# Substitutions in a minibinder against glycine cleavage system H protein

The target is a bacterial glycine cleavage system H protein, the lipoyl-bearing carrier that shuttles intermediates during glycine breakdown.

Target sequence: MQNPKHLLYTKEHEWADYNDDYVSIGITDYAQSQLGDVIFIEFPNIGQKIVAGSIFGEVEAVKTVSDLFSPISGTIVEINENIEENPNLINDDPYGDGWIVRIKPSNLKEKEGLMDYLKYKEFVGQ

Starting binder, a helical protein of 74 residues: SYRRQYETNMPEIRRLRDRAAAATTPEERARIRSEVLGLSVIVNALYAKVRDPVLAKEVKGAANRLSALARVLA

Here is the predicted structure of the unmutated complex.
Amino acid sequence: MQNPKHLLYTKEHEWADYNDDYVSIGITDYAQSQLGDVIFIEFPNIGQKIVAGSIFGEVEAVKTVSDLFSPISGTIVEINENIEENPNLINDDPYGDGWIVRIKPSNLKEKEGLMDYLKYKEFVGQ
Amino acid sequence: SYRRQYETNMPEIRRLRDRAAAATTPEERARIRSEVLGLSVIVNALYAKVRDPVLAKEVKGAANRLSALARVLA
């Protein structure tokens, strides 16, 4: 699965989709392929304040458990309740229905520190 | 207590996950899946009894793990 060109990326293999009112966050196709079959997500609370680079949650796969690192600072405004019952969506549609949280950003300058798709593609050796 | 029952079940779920990760044959996967389904019955019964909302959420998380693991092993 290709890295979408309109997303921004982190070295922790998370993507950010900036919209007018919020930023959607998930893990990349590379990340889900390294994790394997996802069976559980530990979500943050709605309203929780987070700092860029801090852990906001956890993804549990059959083979391993991985922390989720926020690309940006802000407030959690939504969690994806569909992946609570269907965690496989992270494997099957990581850039679409597999989104994890939505953040109201508190510092728009942090967007400048994220990788575009070309830098991320080079980072993961594609 | 219900909290203690939850705490007893989580290591069992982790052990089944580890066995699933190591399984290499359809026969192994089927045996593990049978155990997963059995534990799922126990955890769902616990969920039905719990009234504390914090514990209920944790037990539901355990149930969801087992459901997802059973699907992976199918």

The target site centres on strand residues Ile39, Phe40 and Glu60, two hydrophobic side chains beside a negative charge. Loop residues Asp37, Val62 and Lys63 border it, as does an acidic, mostly helical stretch from Glu84 to Asn88. The binder meets this surface with helices 1 and 3.

All structures and binding changes here come from computer prediction, with no laboratory measurement. Each design makes one substitution in the baseline, the best binder so far.

## Asn64Leu

Asn64, on binder helix 3, only grazes target Ile39, Glu84 and Glu85. Is the binder worse after Asn64Leu?

No, it is predicted to bind better, and this design becomes the baseline. Leucine rests against target Phe40 and Glu84, and binder Ala68 gains target Pro87, although binder Arg17 and Val72 each lose some packing. Leucine probably helps by covering the aromatic ring with a nonpolar side chain that also suits a helix.

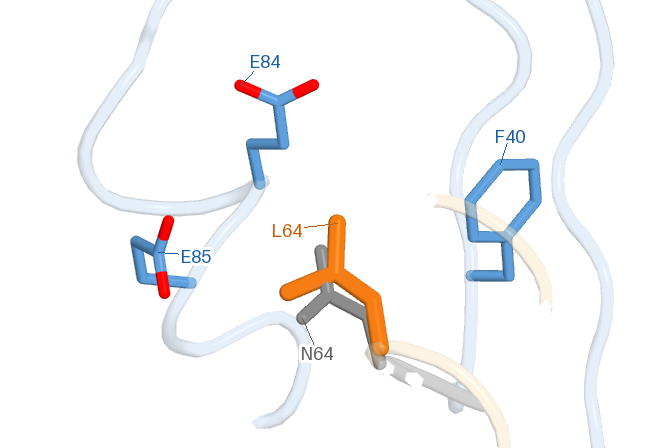
Asn64Leu, with the old side chain in gray, the new one in orange, and target Phe40, Glu84 and Glu85 in blue. Here and below, any dashes link polar atoms that lie close in one sampled model; the text goes by what most predictions agree on, which may be fewer bonds.

## Arg17Glu

Arg17, on binder helix 1, lies against target Ile39 and Val62 and forms a salt bridge with Glu60. Is Arg17Glu worth synthesizing for tighter binding?

No, predicted binding is far worse, and the binder cannot be placed reliably. Reversing the charge likely turns attraction to target Glu60 into repulsion.

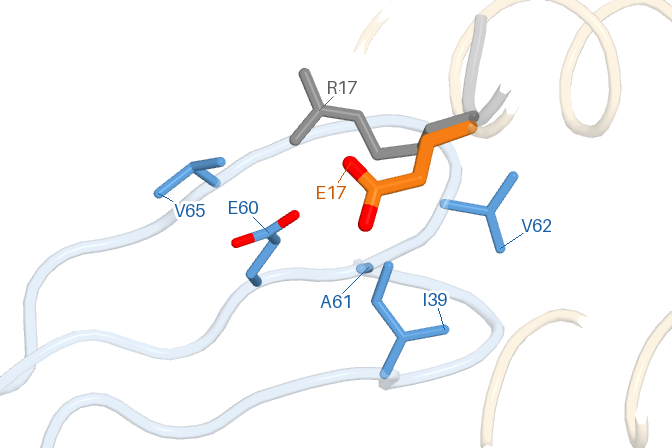
Arg17Glu laid onto the earlier design's pose, with target Ile39, Glu60 and Val62.

## Arg65Val

From helix 3, binder Arg65 contacts target Phe40 and also pairs with Glu60. Does Arg65Val weaken binding?

Yes, severely in the prediction, which yields no trustworthy arrangement of the complex. Valine is short and uncharged, so the missing salt bridge is a likely cause.

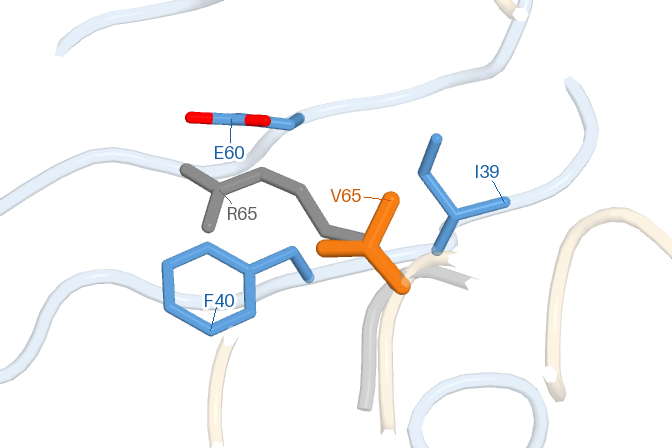
Arg65Val with target Ile39, Phe40 and Glu60.

## Lys60Arg

Lys60, on binder helix 3, brushes target Glu84 and Glu85. After Lys60Arg, does the binder hold on more or less avidly?

Apparently neither: computed binding is about the same, and lysine stays. Arginine forms salt bridges with both glutamates, but water may compete well enough to cancel their benefit.

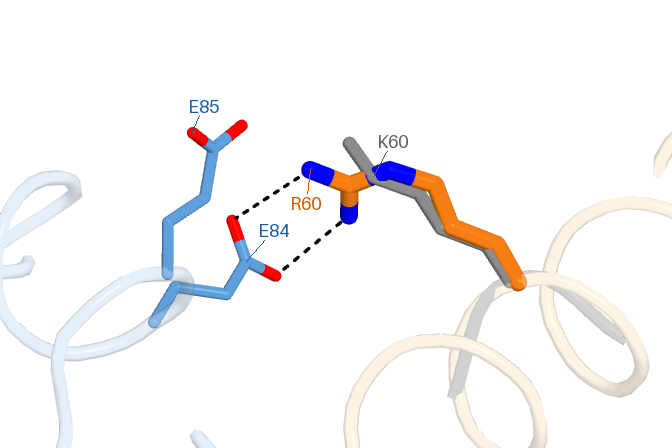
Lys60Arg with target Glu84 and Glu85.

## Ala21Thr

Ala21, on binder helix 1, sits against target Val62 and Lys63. What's the verdict on Ala21Thr?

Unfavourable, with much weaker predicted binding. Threonine keeps only target Lys63. Binder Arg17 also stops packing against target Val62, instead leaning on Glu60 and hydrogen bonding to the backbone of Ala61 and Val62. Threonine branches close to the backbone, which may strain the helix and upset its fit against this loop.

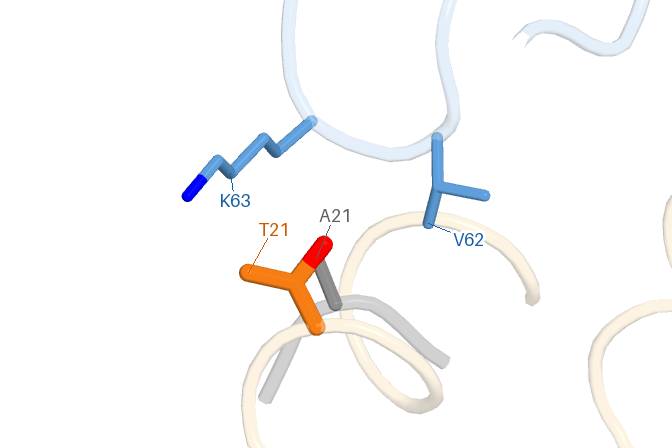
Ala21Thr with target Val62 and Lys63.

## Val72Tyr

Val72, near the end of binder helix 3, touches target Asp37. Does Val72Tyr impair binding?

Yes, modelled binding is badly impaired. Tyrosine reaches target Val62 as well as Asp37, but binder Ala68 loses target Pro87. The large ring may nudge helix 3 out of position.

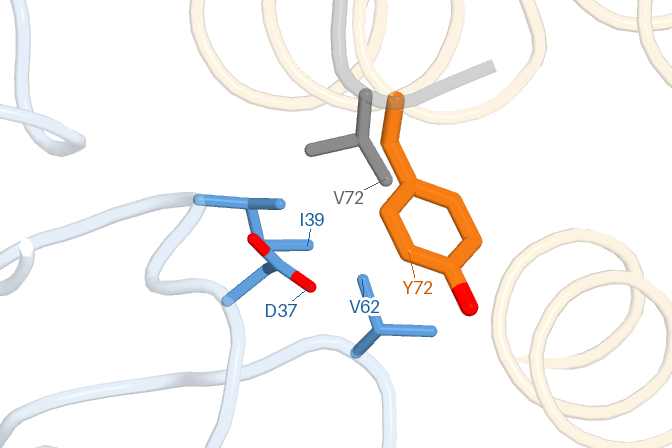
Val72Tyr with target Asp37, Ile39 and Val62.

## Ser40Ala

Ser40, on binder helix 2, makes no lasting contact with the target. Is the Ser40Ala design a worse binder than the baseline?

No, it is predicted to bind about the same, and serine is retained. Alanine also stays clear of the target, which probably explains the indifference.

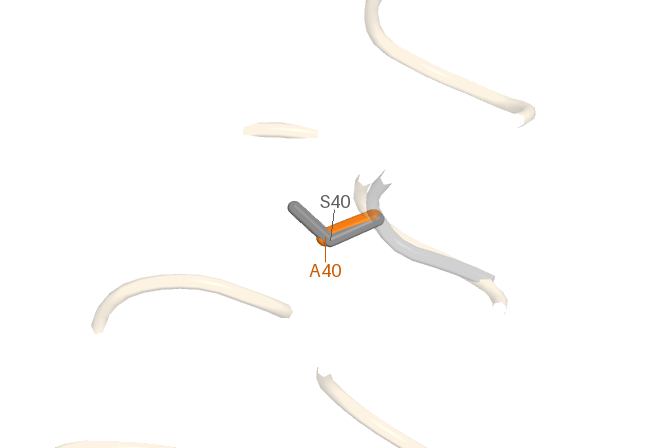
Ser40Ala, with no target residue close enough to draw.

## Leu64Phe

Binder Leu64 nestles against target Phe40 and Glu84. Is Leu64Phe worth making if the goal is tighter binding?

No, it is expected to bind far worse. The new ring lies against target Glu84 and Glu85 and loses Phe40. It may be too bulky and rigid to fit where leucine does.

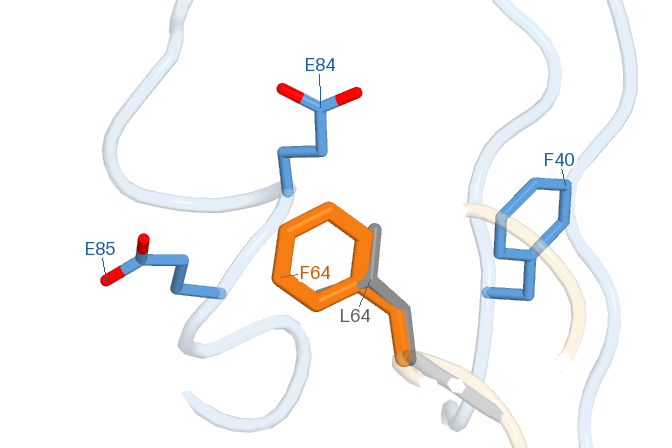
Leu64Phe with target Phe40, Glu84 and Glu85.

## Pro11Ala

Pro11 lies in binder helix 1, without consistent target contact. Does Pro11Ala weaken binding?

No, it strengthens predicted binding and joins Asn64Leu in the baseline. Alanine does not engage the target either, so its contacts do not explain the gain. Proline interrupts helical hydrogen bonding, and replacing it may steady the helix that carries binder Arg17 and Ala21.

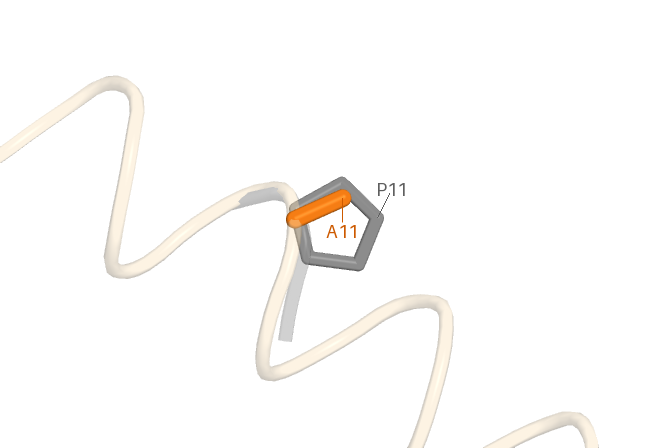
Pro11Ala, with no target residue near enough to show.

## Arg71Tyr

Arg71, on binder helix 3, hydrogen bonds to target Asn88. After Arg71Tyr, does the design bind more or less avidly?

Less avidly, the prediction suggests. Tyrosine rests on target Asn88 without the hydrogen bond, and binder Leu64 loses a contact with target Glu85 that it has in the current baseline. Accommodating the ring may disturb the neighbouring packing.

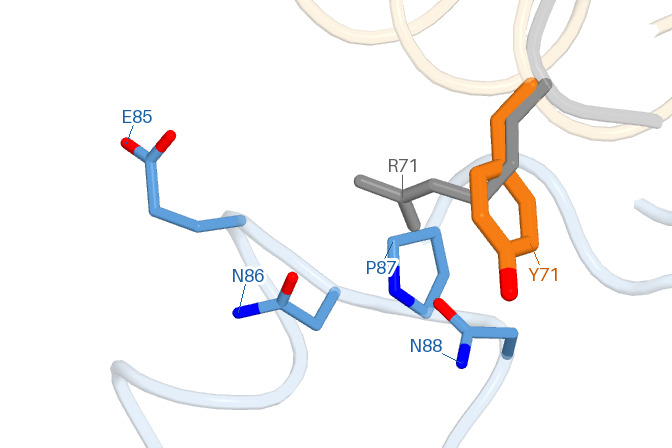
Arg71Tyr with target Glu85, Asn86, Pro87 and Asn88.

## Ala21Tyr

Binder Ala21 still meets target Val62 and Lys63. What's the verdict on Ala21Tyr?

Neutral: predicted binding is essentially unchanged, and alanine stays. Tyrosine keeps both loop contacts, and binder Arg71 adds packing against target Asn88. Since a large ring is tolerated, threonine's trouble here probably comes from its branched shape.

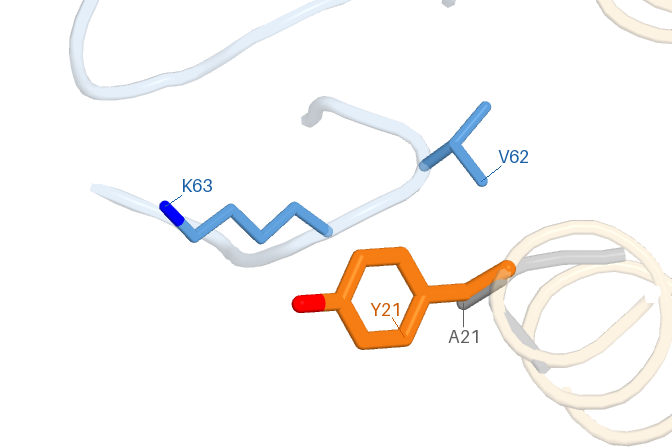
Ala21Tyr with target Val62 and Lys63.

## Gly61Val

Gly61, on binder helix 3, makes only glancing contact with target Phe40. Does Gly61Val impair binding?

Yes, computed binding falls sharply, with no dependable placement of the binder. The helix may pass too close to target Phe40 to leave room for a branched side chain.

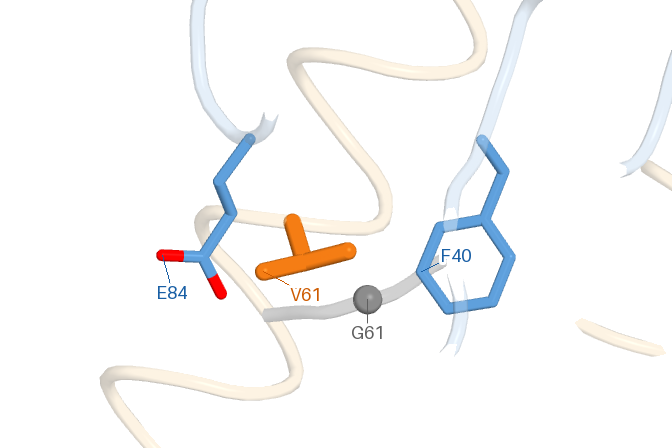
Gly61Val with target Phe40 and Glu84.

## Leu69Tyr

Leu69, on binder helix 3, lightly touches target Ile39 and Val62. Is the binder worse after Leu69Tyr?

Yes, it is predicted to bind far worse. Tyrosine presses against both residues and hydrogen bonds to target Glu60. However, binder Arg17 loses target Ile39 and its Glu60 salt bridge, and binder Ala68 loses target Pro87. The ring seems to displace interactions worth more than its own.

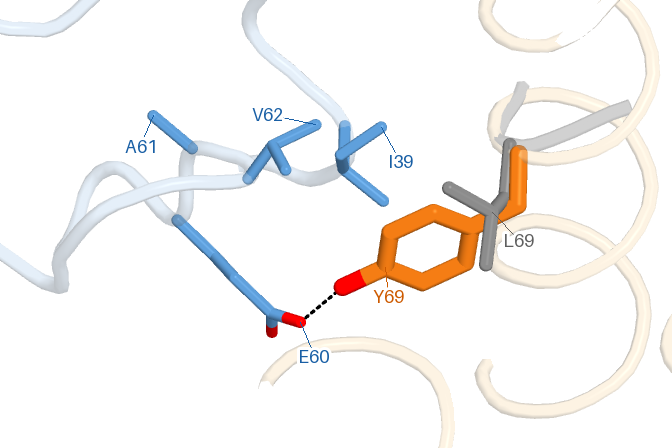
Leu69Tyr with target Ile39, Glu60, Ala61 and Val62.

## Arg65Met

Binder Arg65 lies along target Phe40 and Glu60, pairing with the latter's charge. Is Arg65Met worth synthesizing for a tighter complex?

No, expected binding is much weaker, and no convincing bound arrangement emerges. Methionine is long and comfortable in a helix, yet it fares like valine, suggesting that this position needs arginine's charged tip.

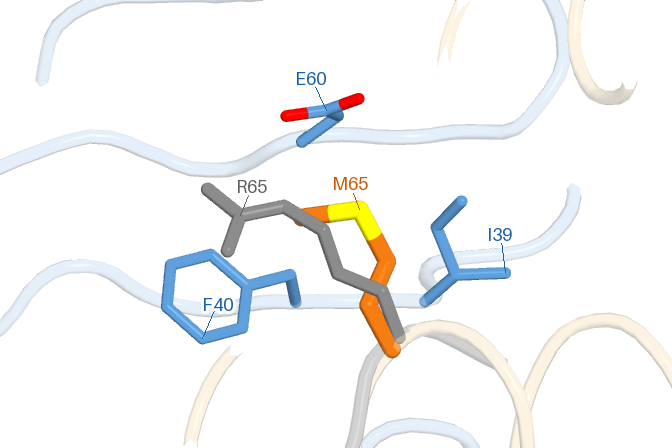
Arg65Met with target Ile39, Phe40 and Glu60.

## Leu64Gln

In this baseline, binder Leu64 contacts target Phe40, Glu84 and Glu85. Does Leu64Gln weaken binding?

Yes, it is predicted to. Glutamine keeps target Phe40 but loses both glutamates. Taken with asparagine and phenylalanine, this points to a medium-sized nonpolar side chain that spans the target's ring and acidic helix.

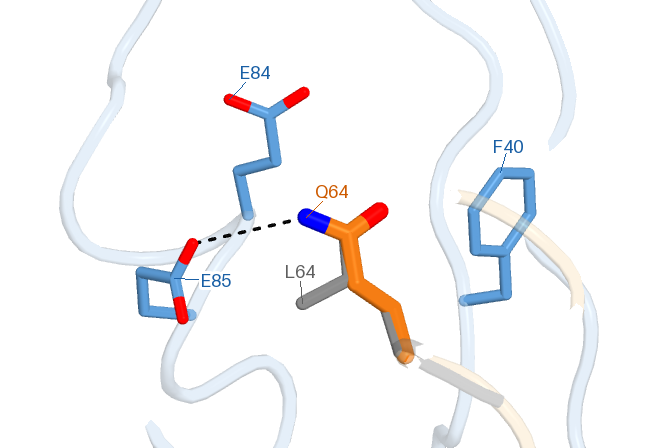
Leu64Gln with target Phe40, Glu84 and Glu85.

## Gln5Glu

Gln5, early in binder helix 1, has no regular partner on the target. Is binding more or less avid after Gln5Glu?

Apparently neither: modelled binding holds level, and glutamine stays. Glutamate finds no partner either, so its charge is probably too remote to matter.

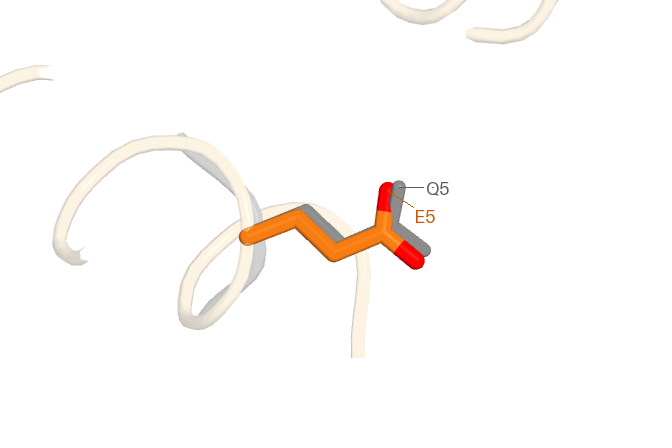
Gln5Glu, with no target residue within drawing range.

## Arg17Ala

Binder Arg17 still covers target Ile39 and Val62 and pairs with Glu60. What's the verdict on Arg17Ala?

Unfavourable, with a large predicted loss of binding. Alanine touches only target Val62, while binder Leu64 and Ala68 lose target Glu85 and Pro87, respectively. Binder Arg14 takes over the salt bridge and hydrogen bonds to the target loop's backbone. That does not rescue the design, suggesting that the arginine's placement and packing matter alongside its charge.

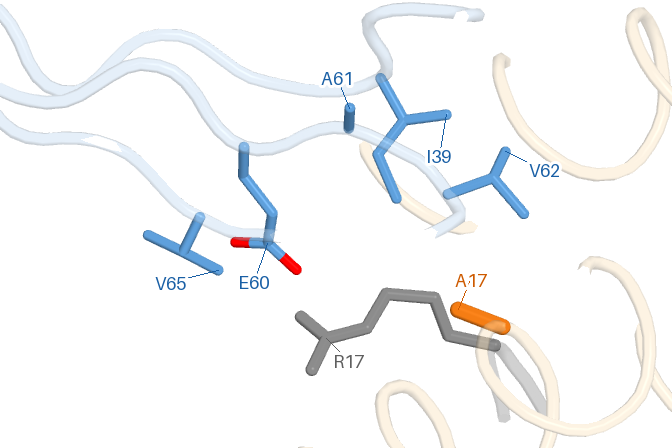
Arg17Ala with target Ile39, Glu60 and Val62.

## Arg71Glu

Binder Arg71 donates a hydrogen bond to target Asn88. Does Arg71Glu impair binding?

No, predicted binding is left intact, though the substitution is not carried forward. Glutamate makes no persistent target contact. The hydrogen bond therefore looks dispensable, and tyrosine's penalty here more likely comes from its ring.

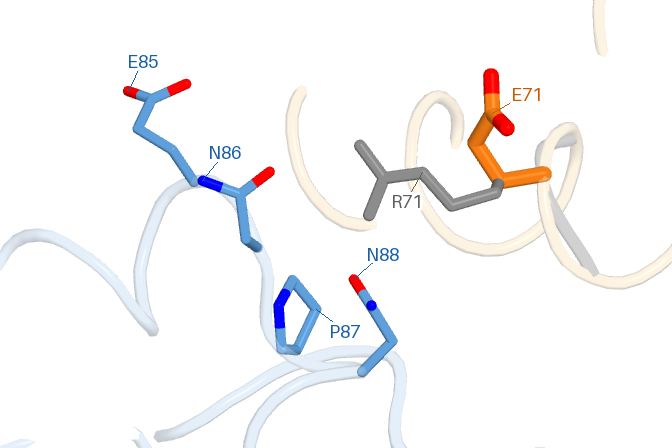
Arg71Glu with target Glu85, Asn86, Pro87 and Asn88.

## Lys60Arg

With Pro11Ala in place, binder Lys60 just skims target Glu85. Does Lys60Arg make a worse binder than this baseline?

No, it is predicted to bind about the same, and lysine remains. Arginine again bridges to target Glu84 and Glu85, reinforcing the inference that these charge pairs add little.

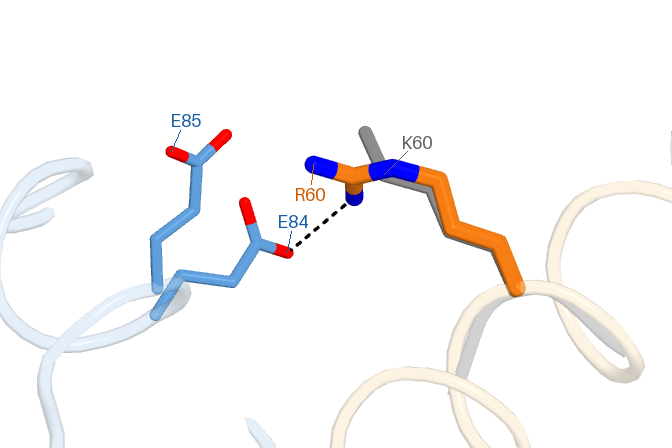
Lys60Arg beside target Glu84 and Glu85.

## What the target wants from a binder

The best design is Pro11Ala + Asn64Leu. It is predicted to bind far better than the starting binder, with a confidently modelled interface.

Final sequence: SYRRQYETNMAEIRRLRDRAAAATTPEERARIRSEVLGLSVIVNALYAKVRDPVLAKEVKGAALRLSALARVLA

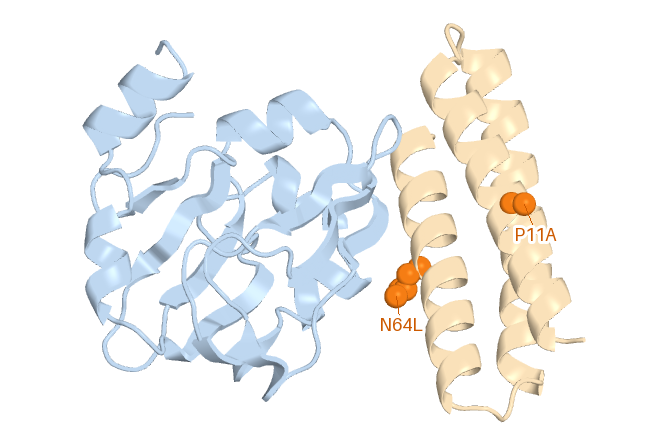
The final complex, with the target in pale blue, the binder in pale orange, and the Pro11Ala + Asn64Leu side chains as orange spheres.

The predictions favour arginines at binder positions 17 and 65. Both pair with target Glu60 while covering nearby hydrophobic residues: Ile39 and Val62 for the first, Phe40 for the second. Leucine is the best residue tried at binder position 64, where it spans target Phe40, Glu84 and Glu85. Binder Ala21, Ala68 and Val72 supply compact nonpolar packing, although position 68 is untested. Away from the interface, alanine is favoured over proline at binder position 11.

The predictions argue against replacing either central arginine, or putting threonine at binder position 21, valine at 61, or aromatic rings at 64, 69, 71 or 72. They tolerate tyrosine at 21, glutamate at 71 and extra salt bridges from 60, with no clear gain. Overall, they favour preserving the fit around target Ile39, Phe40 and Glu60 over adding contacts that disturb it.